User: What chemical problem does this site on the DUF3575 domain-containing protein pose for an 89-residue minibinder?

The target is: MRNLPIIILVICTLSASAQLSPKKETKTTFDHKYRVSMPLIIVPQLFTKSWDDRTNTQHIELHFKYELDAKNIVGVKFASWRLFQPMGILWWDGLLDKVESGTEYYPGYVRETGLGVSYQRMLWKGLFTTAEVLPQYKTYLDLDNNKIDNGFKLYTSLHLGYHWAFGKKKQFFVEPQIHCQTWLIDTNTPSEFKELDNRWANYFLFEPNLYFGIKF

The starting binder is: SEREKIIKKLEKILKKLEEIKEIILDIMAVAIKVLNKALEELKEKGASEEKIEAVEDIKYIVKQIGSNWLGETMELIEFVELLLKIFRN

Here is the predicted structure of the unmutated complex.
Amino acid sequence: MRNLPIIILVICTLSASAQLSPKKETKTTFDHKYRVSMPLIIVPQLFTKSWDDRTNTQHIELHFKYELDAKNIVGVKFASWRLFQPMGILWWDGLLDKVESGTEYYPGYVRETGLGVSYQRMLWKGLFTTAEVLPQYKTYLDLDNNKIDNGFKLYTSLHLGYHWAFGKKKQFFVEPQIHCQTWLIDTNTPSEFKELDNRWANYFLFEPNLYFGIKF
Amino acid sequence: SEREKIIKKLEKILKKLEEIKEIILDIMAVAIKVLNKALEELKEKGASEEKIEAVEDIKYIVKQIGSNWLGETMELIEFVELLLKIFRN
Repeated sequence: MRNLPIIILVICTLSASAQLSPKKETKTTFDHKYRVSMPLIIVPQLFTKSWDDRTNTQHIELHFKYELDAKNIVGVKFASWRLFQPMGILWWDGLLDKVESGTEYYPGYVRETGLGVSYQRMLWKGLFTTAEVLPQYKTYLDLDNNKIDNGFKLYTSLHLGYHWAFGKKKQFFVEPQIHCQTWLIDTNTPSEFKELDNRWANYFLFEPNLYFGIKF
Repeated sequence: SEREKIIKKLEKILKKLEEIKEIILDIMAVAIKVLNKALEELKEKGASEEKIEAVEDIKYIVKQIGSNWLGETMELIEFVELLLKIFRN
């Protein structure tokens, strides 16, 4: 299992982020303290496949954040998705091809739904780091979407990103991010699902993502 | 027309995304080829299983990073293609 170097990297990144945080707090006027955001990629997915398509992940994700002050932002994350194959699967198996194989599909699906918390620290101008912890309820499903069993997954991630606000009141924003994530706790996986999961990593390193949102 | 201006901008963005995709594929092809060559040479020289496994671990990580960036690039391409379909109709 290739988890230990990844755990060390995540711990080192968290430690470095804490050390880089400035000590001085800035005053706030409490204008536009709230923000809501989502990954940009969810938008086209809503329109390109039917909801019940075998390969539709049914990805829903919303972030609600509150600015404690100019440097410190806390939040709640809601996420739900229906995986048809292991989350750690590699896309790379040739030029332009995704990793596609009937042998890599679950004998059904895994619905993962959770509500988590986040802490975001502004480092310099728009540059920030965020730590997220997302406990998820898992529902294992057959191909007809009937429940087989349930489980629990703890999804954790560390992000580095840049906050770009725009609009007359700086009320709109985009956030390109790179993150590392892992799910070290993952319980009660049925054997056929576990055999597939064990072929792939339980982490992602340096995954890019793009978020957009509104402050209010 | 504003519609035609938007279409041209989207087409330019799509072309740039396709170029980024090709760059990722080219970099990954070279990186994997070098790592496969190194693995072949280690096996031929009878290197330890520990050394061979370390290089295989590096190869896996390189594949994962490339897959993540390629996947997100491809999803952005799909998004721009959706927008083009909307504005062309």

Reply: The binder has to cover greasy side chains while accommodating the polar backbone and charges between them. Every structure and effect described here is a computational prediction, not a measurement.

At the start, L25 and M28 in the binder's first helix lie against target W92. In its second helix, Y60, Q64, N68 and W69 hydrogen-bond to the target backbone between A201 and F206, and S67 does so at target W91 and W92. Farther along that helix, E75, F79 and L82 cover the target's helical patch from L40 to F47.

User: What comes of the first step, N to G at position 68 with E to M at position 72?

Reply: Computed binding goes up, making this the current lead. Binder E72 sat near target E207, a like charge, whereas neutral methionine rests on target P208 and N209. Glycine gives up the asparagine's hydrogen bond to target L205. Relief of repulsion may outweigh that loss, though neither mutation is tested alone.

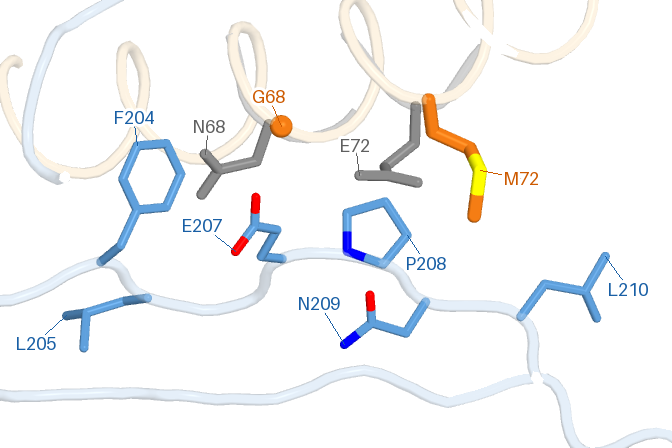
N to G at position 68 and E to M at position 72 near target E207 and P208, with old side chains gray, new ones orange and target residues blue. Dashes in these pictures mark polar contacts in a single prediction; some don't hold up in repeat predictions, and the text doesn't count them.

User: What about L to K at position 25 and A to I at position 29, in the first helix?

Reply: Computed binding goes down, so the lead stays. Binder I29 reaches target L96, but K25 finds no lasting partner where leucine covered target W92. The binder shifts, and its S67 loses the bond to target W91. Trading a hydrophobic contact for a charge may contribute.

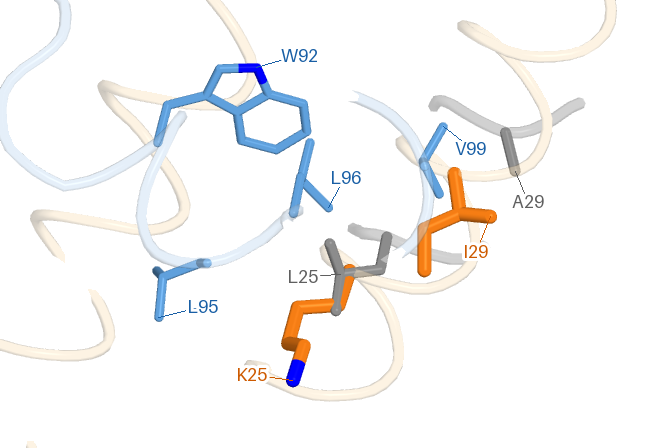
L to K at position 25 and A to I at position 29, near target W92 and L96.

User: And L to I at position 25 with G to A at position 68?

Reply: This pair sends computed binding down. Isoleucine still meets target W92, alanine settles against target F204 and E207, and binder L70 gains packing. The contacts do not explain the decline.

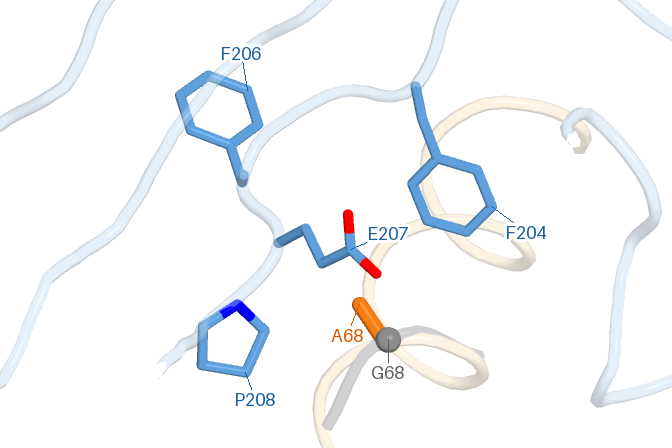
G to A at position 68, beside target F204 and E207.

User: How do S to D at position 67 and L to F at position 76 fare?

Reply: Computed binding goes down sharply, and the binder cannot be placed reliably. Its S67 bonded to the backbone of target W91 and W92, where a carboxylate may be costly to bury. Binder L76 only grazed target I41, but the added bulk could also matter.

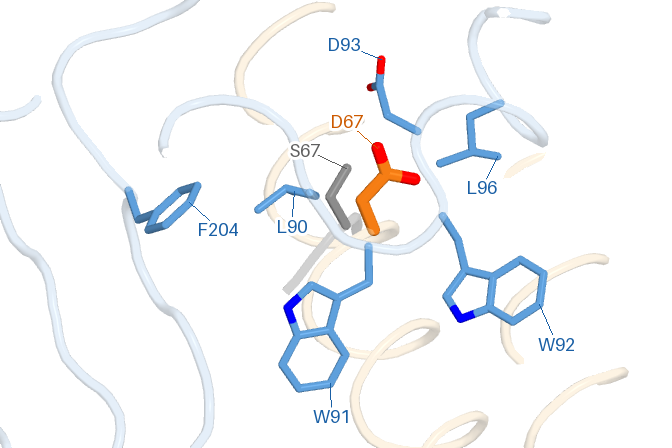
S to D at position 67, near target W91 and W92.

User: What follows from E to M at position 78 and F to Y at position 79?

Reply: Computed binding goes down. Methionine loses the glutamate's faint contact with target T48, and tyrosine keeps target P44 but leaves V43. The binder moves, pulling its W69 off target I178. An added hydroxyl may suit the greasy patch poorly.

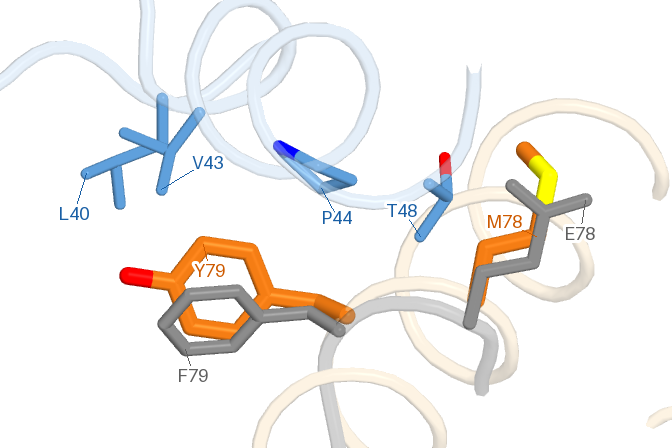
E to M at position 78 and F to Y at position 79, near target V43, P44 and T48.

User: Suppose the step is A to V at position 29 with S to N at position 67?

Reply: Computed binding goes far down, leaving no trustworthy arrangement. Binder A29 only brushed target W92, while S67 bonded to its backbone. Asparagine is neutral, so size might be the problem it shares with aspartate, though both come with another mutation.

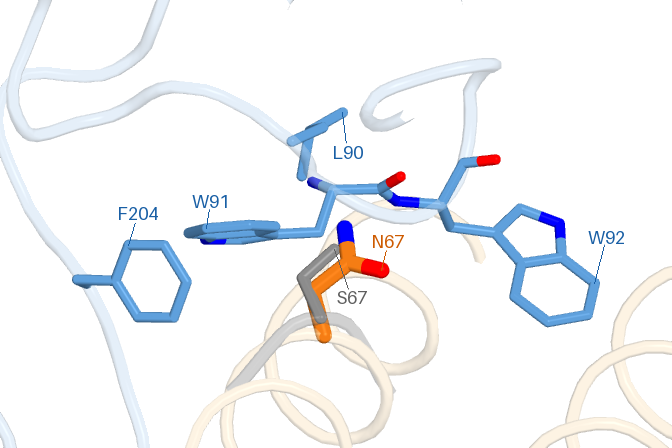
S to N at position 67, overlaid on the earlier pose beside target W91 and W92.

User: What do Q to I at position 64 and G to I at position 68 do?

Reply: They drive computed binding steeply down, and the placement becomes uncertain. Binder Q64 hydrogen-bonded to the backbone of target Y203 and L205, which a hydrocarbon side chain cannot do. Isoleucine may also crowd the space that glycine left beside target F204.

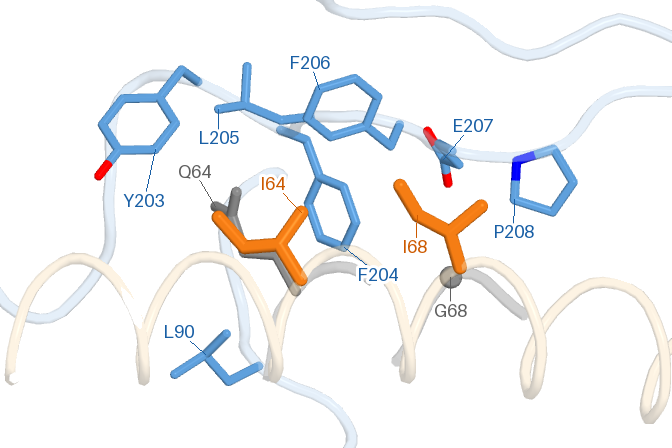
Q to I at position 64 and G to I at position 68, overlaid on the earlier pose near target Y203, F204 and L205.

User: And I to Y at position 32 with Q to F at position 64?

Reply: Again computed binding goes down heavily, with no dependable complex to inspect. Binder I32 lay on target W92, where tyrosine may fit badly, and phenylalanine lacks the amide that suits glutamine to the target backbone.

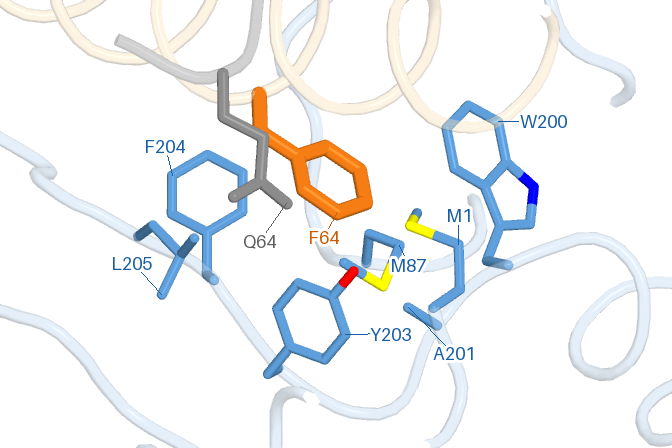
Q to F at position 64, near target Y203, F204 and L205.

User: What happens with A to K at position 29 and E to T at position 75?

Reply: Computed binding goes up, and both mutations enter the current lead. Lysine lies along target K98 and V99, where alanine had only skimmed W92. Threonine keeps the glutamate's contact with target I41 and adds L40, plausibly because a small neutral residue suits that hydrophobic patch. The binder also repositions, its M28 and I32 leaving target W92 for V99, so the gain may reflect the whole rearrangement.

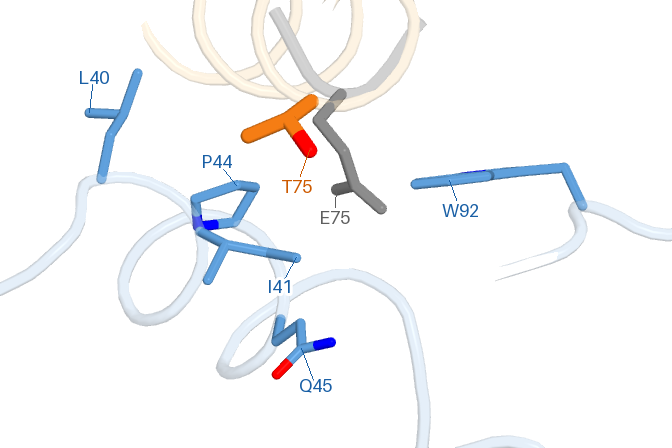
E to T at position 75, beside target L40 and I41.

User: From there, what about I to L at position 61 and T to D at position 75?

Reply: Computed binding goes a long way down, and no reliable pose emerges. Binder I61 rested on target Y203, and T75 on target L40 and I41. Returning an acid to that greasy pair is a plausible cost, although leucine's different shape may contribute.

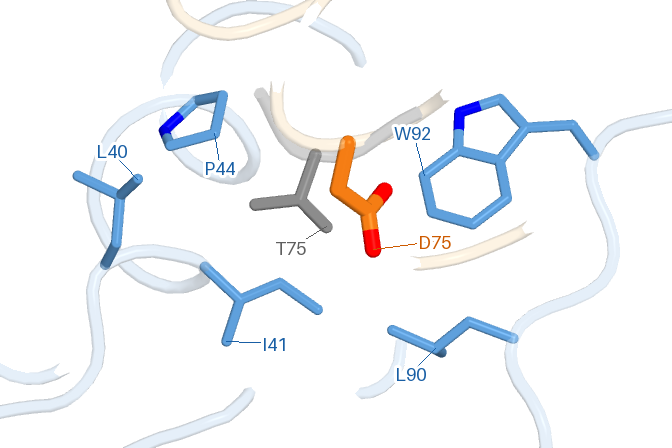
T to D at position 75, overlaid on the earlier pose by target L40 and I41.

User: How about Q to V at position 64 with W to F at position 69?

Reply: Computed binding goes down markedly, with the binder's position unresolved. Its Q64 bonded to the backbone of target Y203 and L205, while its W69 bonded to that of target F206 and covered I178 and P208. Neither new side chain can donate a hydrogen bond, which probably matters.

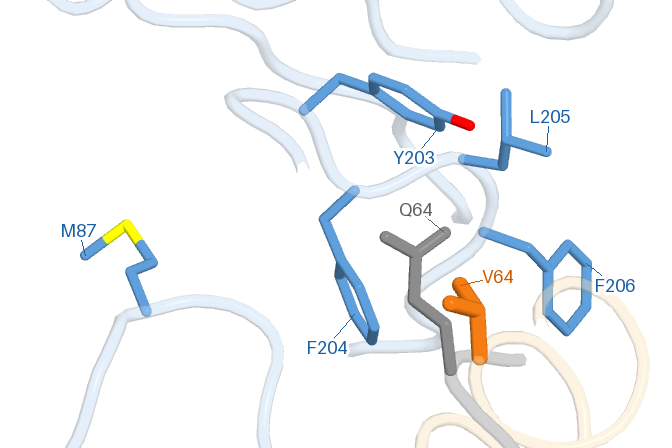
Q to V at position 64, near target Y203 and L205.

User: What is the effect of I to V at position 32 and I to E at position 61?

Reply: This step takes computed binding up and becomes the current lead. The smaller valine retains target V99 and E100. Glutamate still lies against target Y203 and now hydrogen-bonds to it, a possible source of the gain. Binder K63 and Q64 also pick up target W200, while binder Y60 trades target A201 for R199.

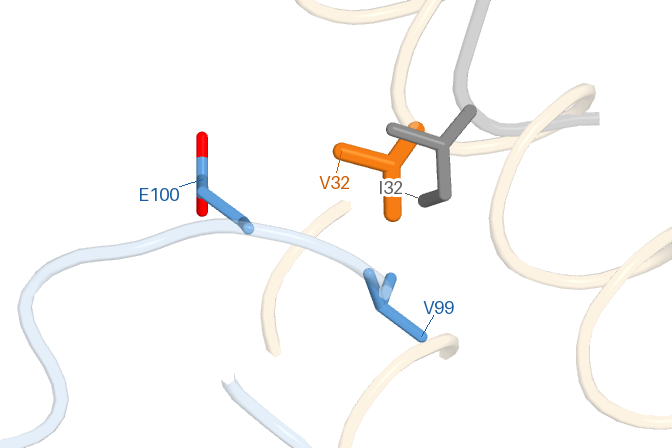
I to V at position 32, beside target V99 and E100.

User: And G to I at position 68 with W to M at position 69?

Reply: Computed binding goes down substantially. Isoleucine presses on target F204, E207 and P208, which glycine hardly reached. Methionine keeps target P208 but loses I178 and the F206 backbone bond. The binder shifts and its Q64 lets go of target L205, suggesting that extra packing here cannot replace those bonds.

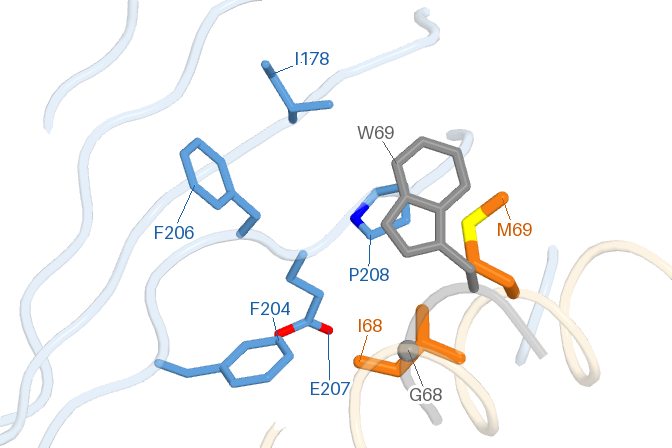
G to I at position 68 and W to M at position 69, near target I178, F206 and P208.

User: What do K to H at position 59 and M to R at position 74 bring?

Reply: They bring computed binding sharply down. Histidine loses the lysine's salt bridge to target E100. Methionine nestled against target W92 and L95, whereas arginine meets target W91 in a shifted complex with first-helix contacts lost. Both the broken ion pair and the charge at a greasy spot could hurt.

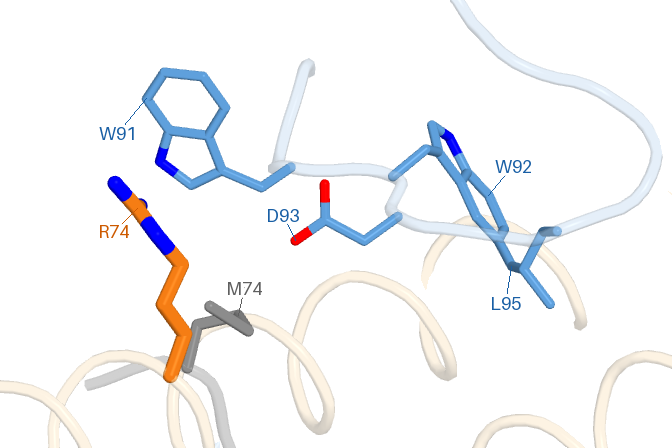
M to R at position 74, near target W91, W92 and L95.

User: What about Q to W at position 64 and L to V at position 70?

Reply: Computed binding goes down. Tryptophan keeps target W200 and F204 and adds M87 and G88, but lacks the glutamine's bond to the target L205 backbone. Valine touches target L95 as leucine did, and binder K29 leaves target K98. Broader coverage seems not to repay the losses.

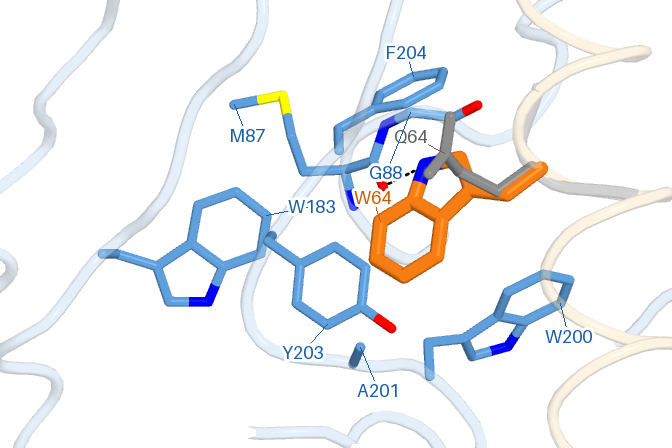
Q to W at position 64, among target M87, W200 and F204.

User: How does L to I at position 25 do alongside T to A at position 75?

Reply: Together they move computed binding down. Isoleucine holds target K98 but loses L95, and alanine keeps target I41 while exchanging L40 for W92. Binder Q64 also loses its backbone bond, so the cost may be spread across the interface.

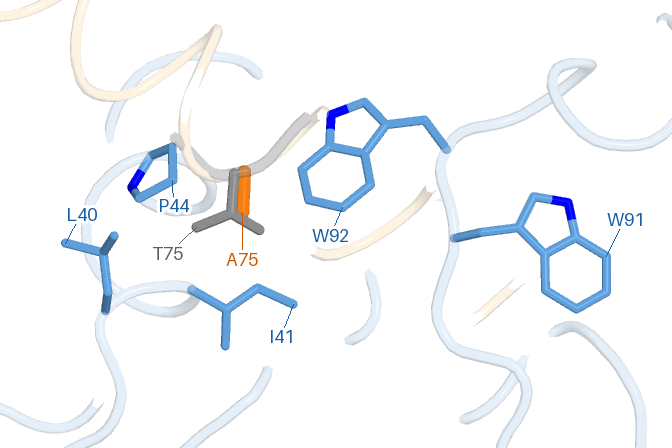
T to A at position 75, near target L40, I41 and W92.

User: And Y to D at position 60 with M to V at position 72?

Reply: Computed binding goes down by a wide margin. Aspartate scarcely reaches target R199 and W200, where tyrosine packed. Valine retains target P208 but not the methionine's reach to N209 and L210. Both seem too short, and binder Q64 again loses its bond to target L205.

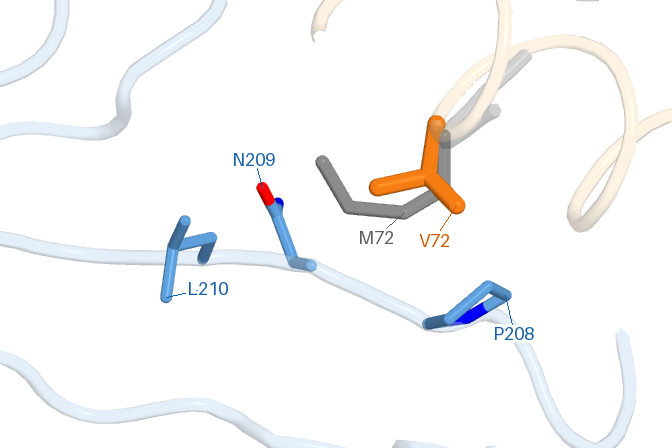
M to V at position 72, beside target P208, N209 and L210.

User: What results from G to A at position 71 and E to D at position 78?

Reply: Computed binding holds about level, so neither mutation is kept. Alanine leans on target W92, which glycine only grazed. Aspartate preserves the contacts with target P44 and T48 and the hydrogen bond to W92, but no longer packs against that tryptophan. The small changes may cancel.

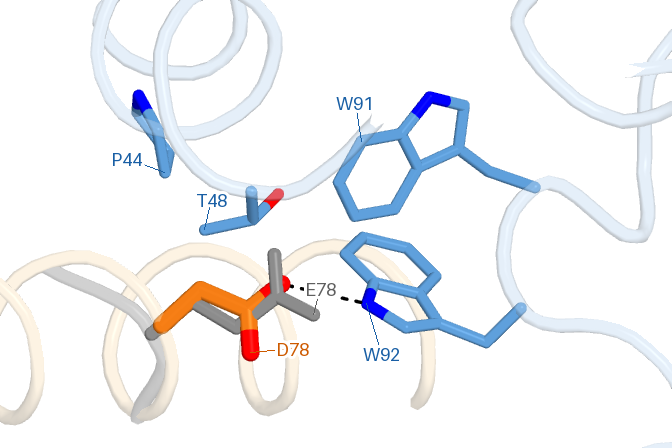
E to D at position 78, near target P44, T48 and W92.

User: Which design is best overall?

Reply: The lead from the twelfth step, carrying K29, V32, E61, G68, M72 and T75. Its computed binding is far above the start's, and its interface is confidently predicted.

Its sequence is: SEREKIIKKLEKILKKLEEIKEIILDIMKVAVKVLNKALEELKEKGASEEKIEAVEDIKYEVKQIGSGWLGMTMTLIEFVELLLKIFRN

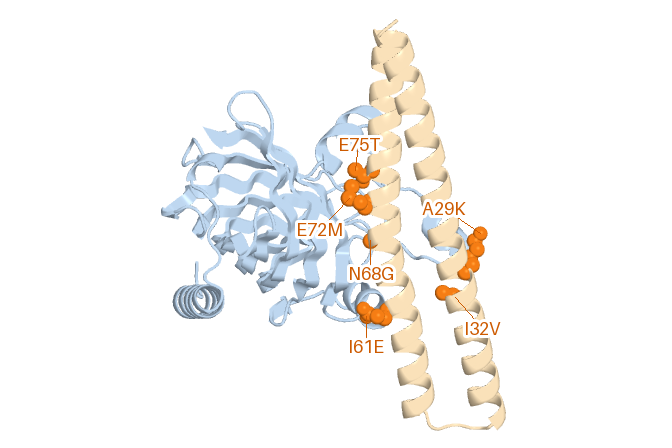
The final complex, with the target pale blue, the binder pale orange and side chains that differ from the start as orange spheres.

User: So what does this target want from a binder?

Reply: The predictions favor backbone hydrogen bonds surrounded by fitted packing, though paired mutations make each position's role an inference. At the center, they favor the binder's Q64 amide and W69 indole, bonding to target L205 and F206, with small S67 and G68 between them. Around these, binder Y60 offers a ring to target R199 and W200, and binder M72 a long neutral chain to target P208 through L210.

On the flanks, they favor the binder's hydrophobic L25 and M74 near target L95, its K29 and V32 along target V99, and its neutral T75 and F79 by target L40. Charges appear to suit places with partners, such as binder K59 with target E100 and binder E61 with target Y203.

They disfavor replacing binder Q64 or W69, enlarging positions 67 or 68, shortening positions 60 or 72, and putting charge at positions 25, 74 or 75.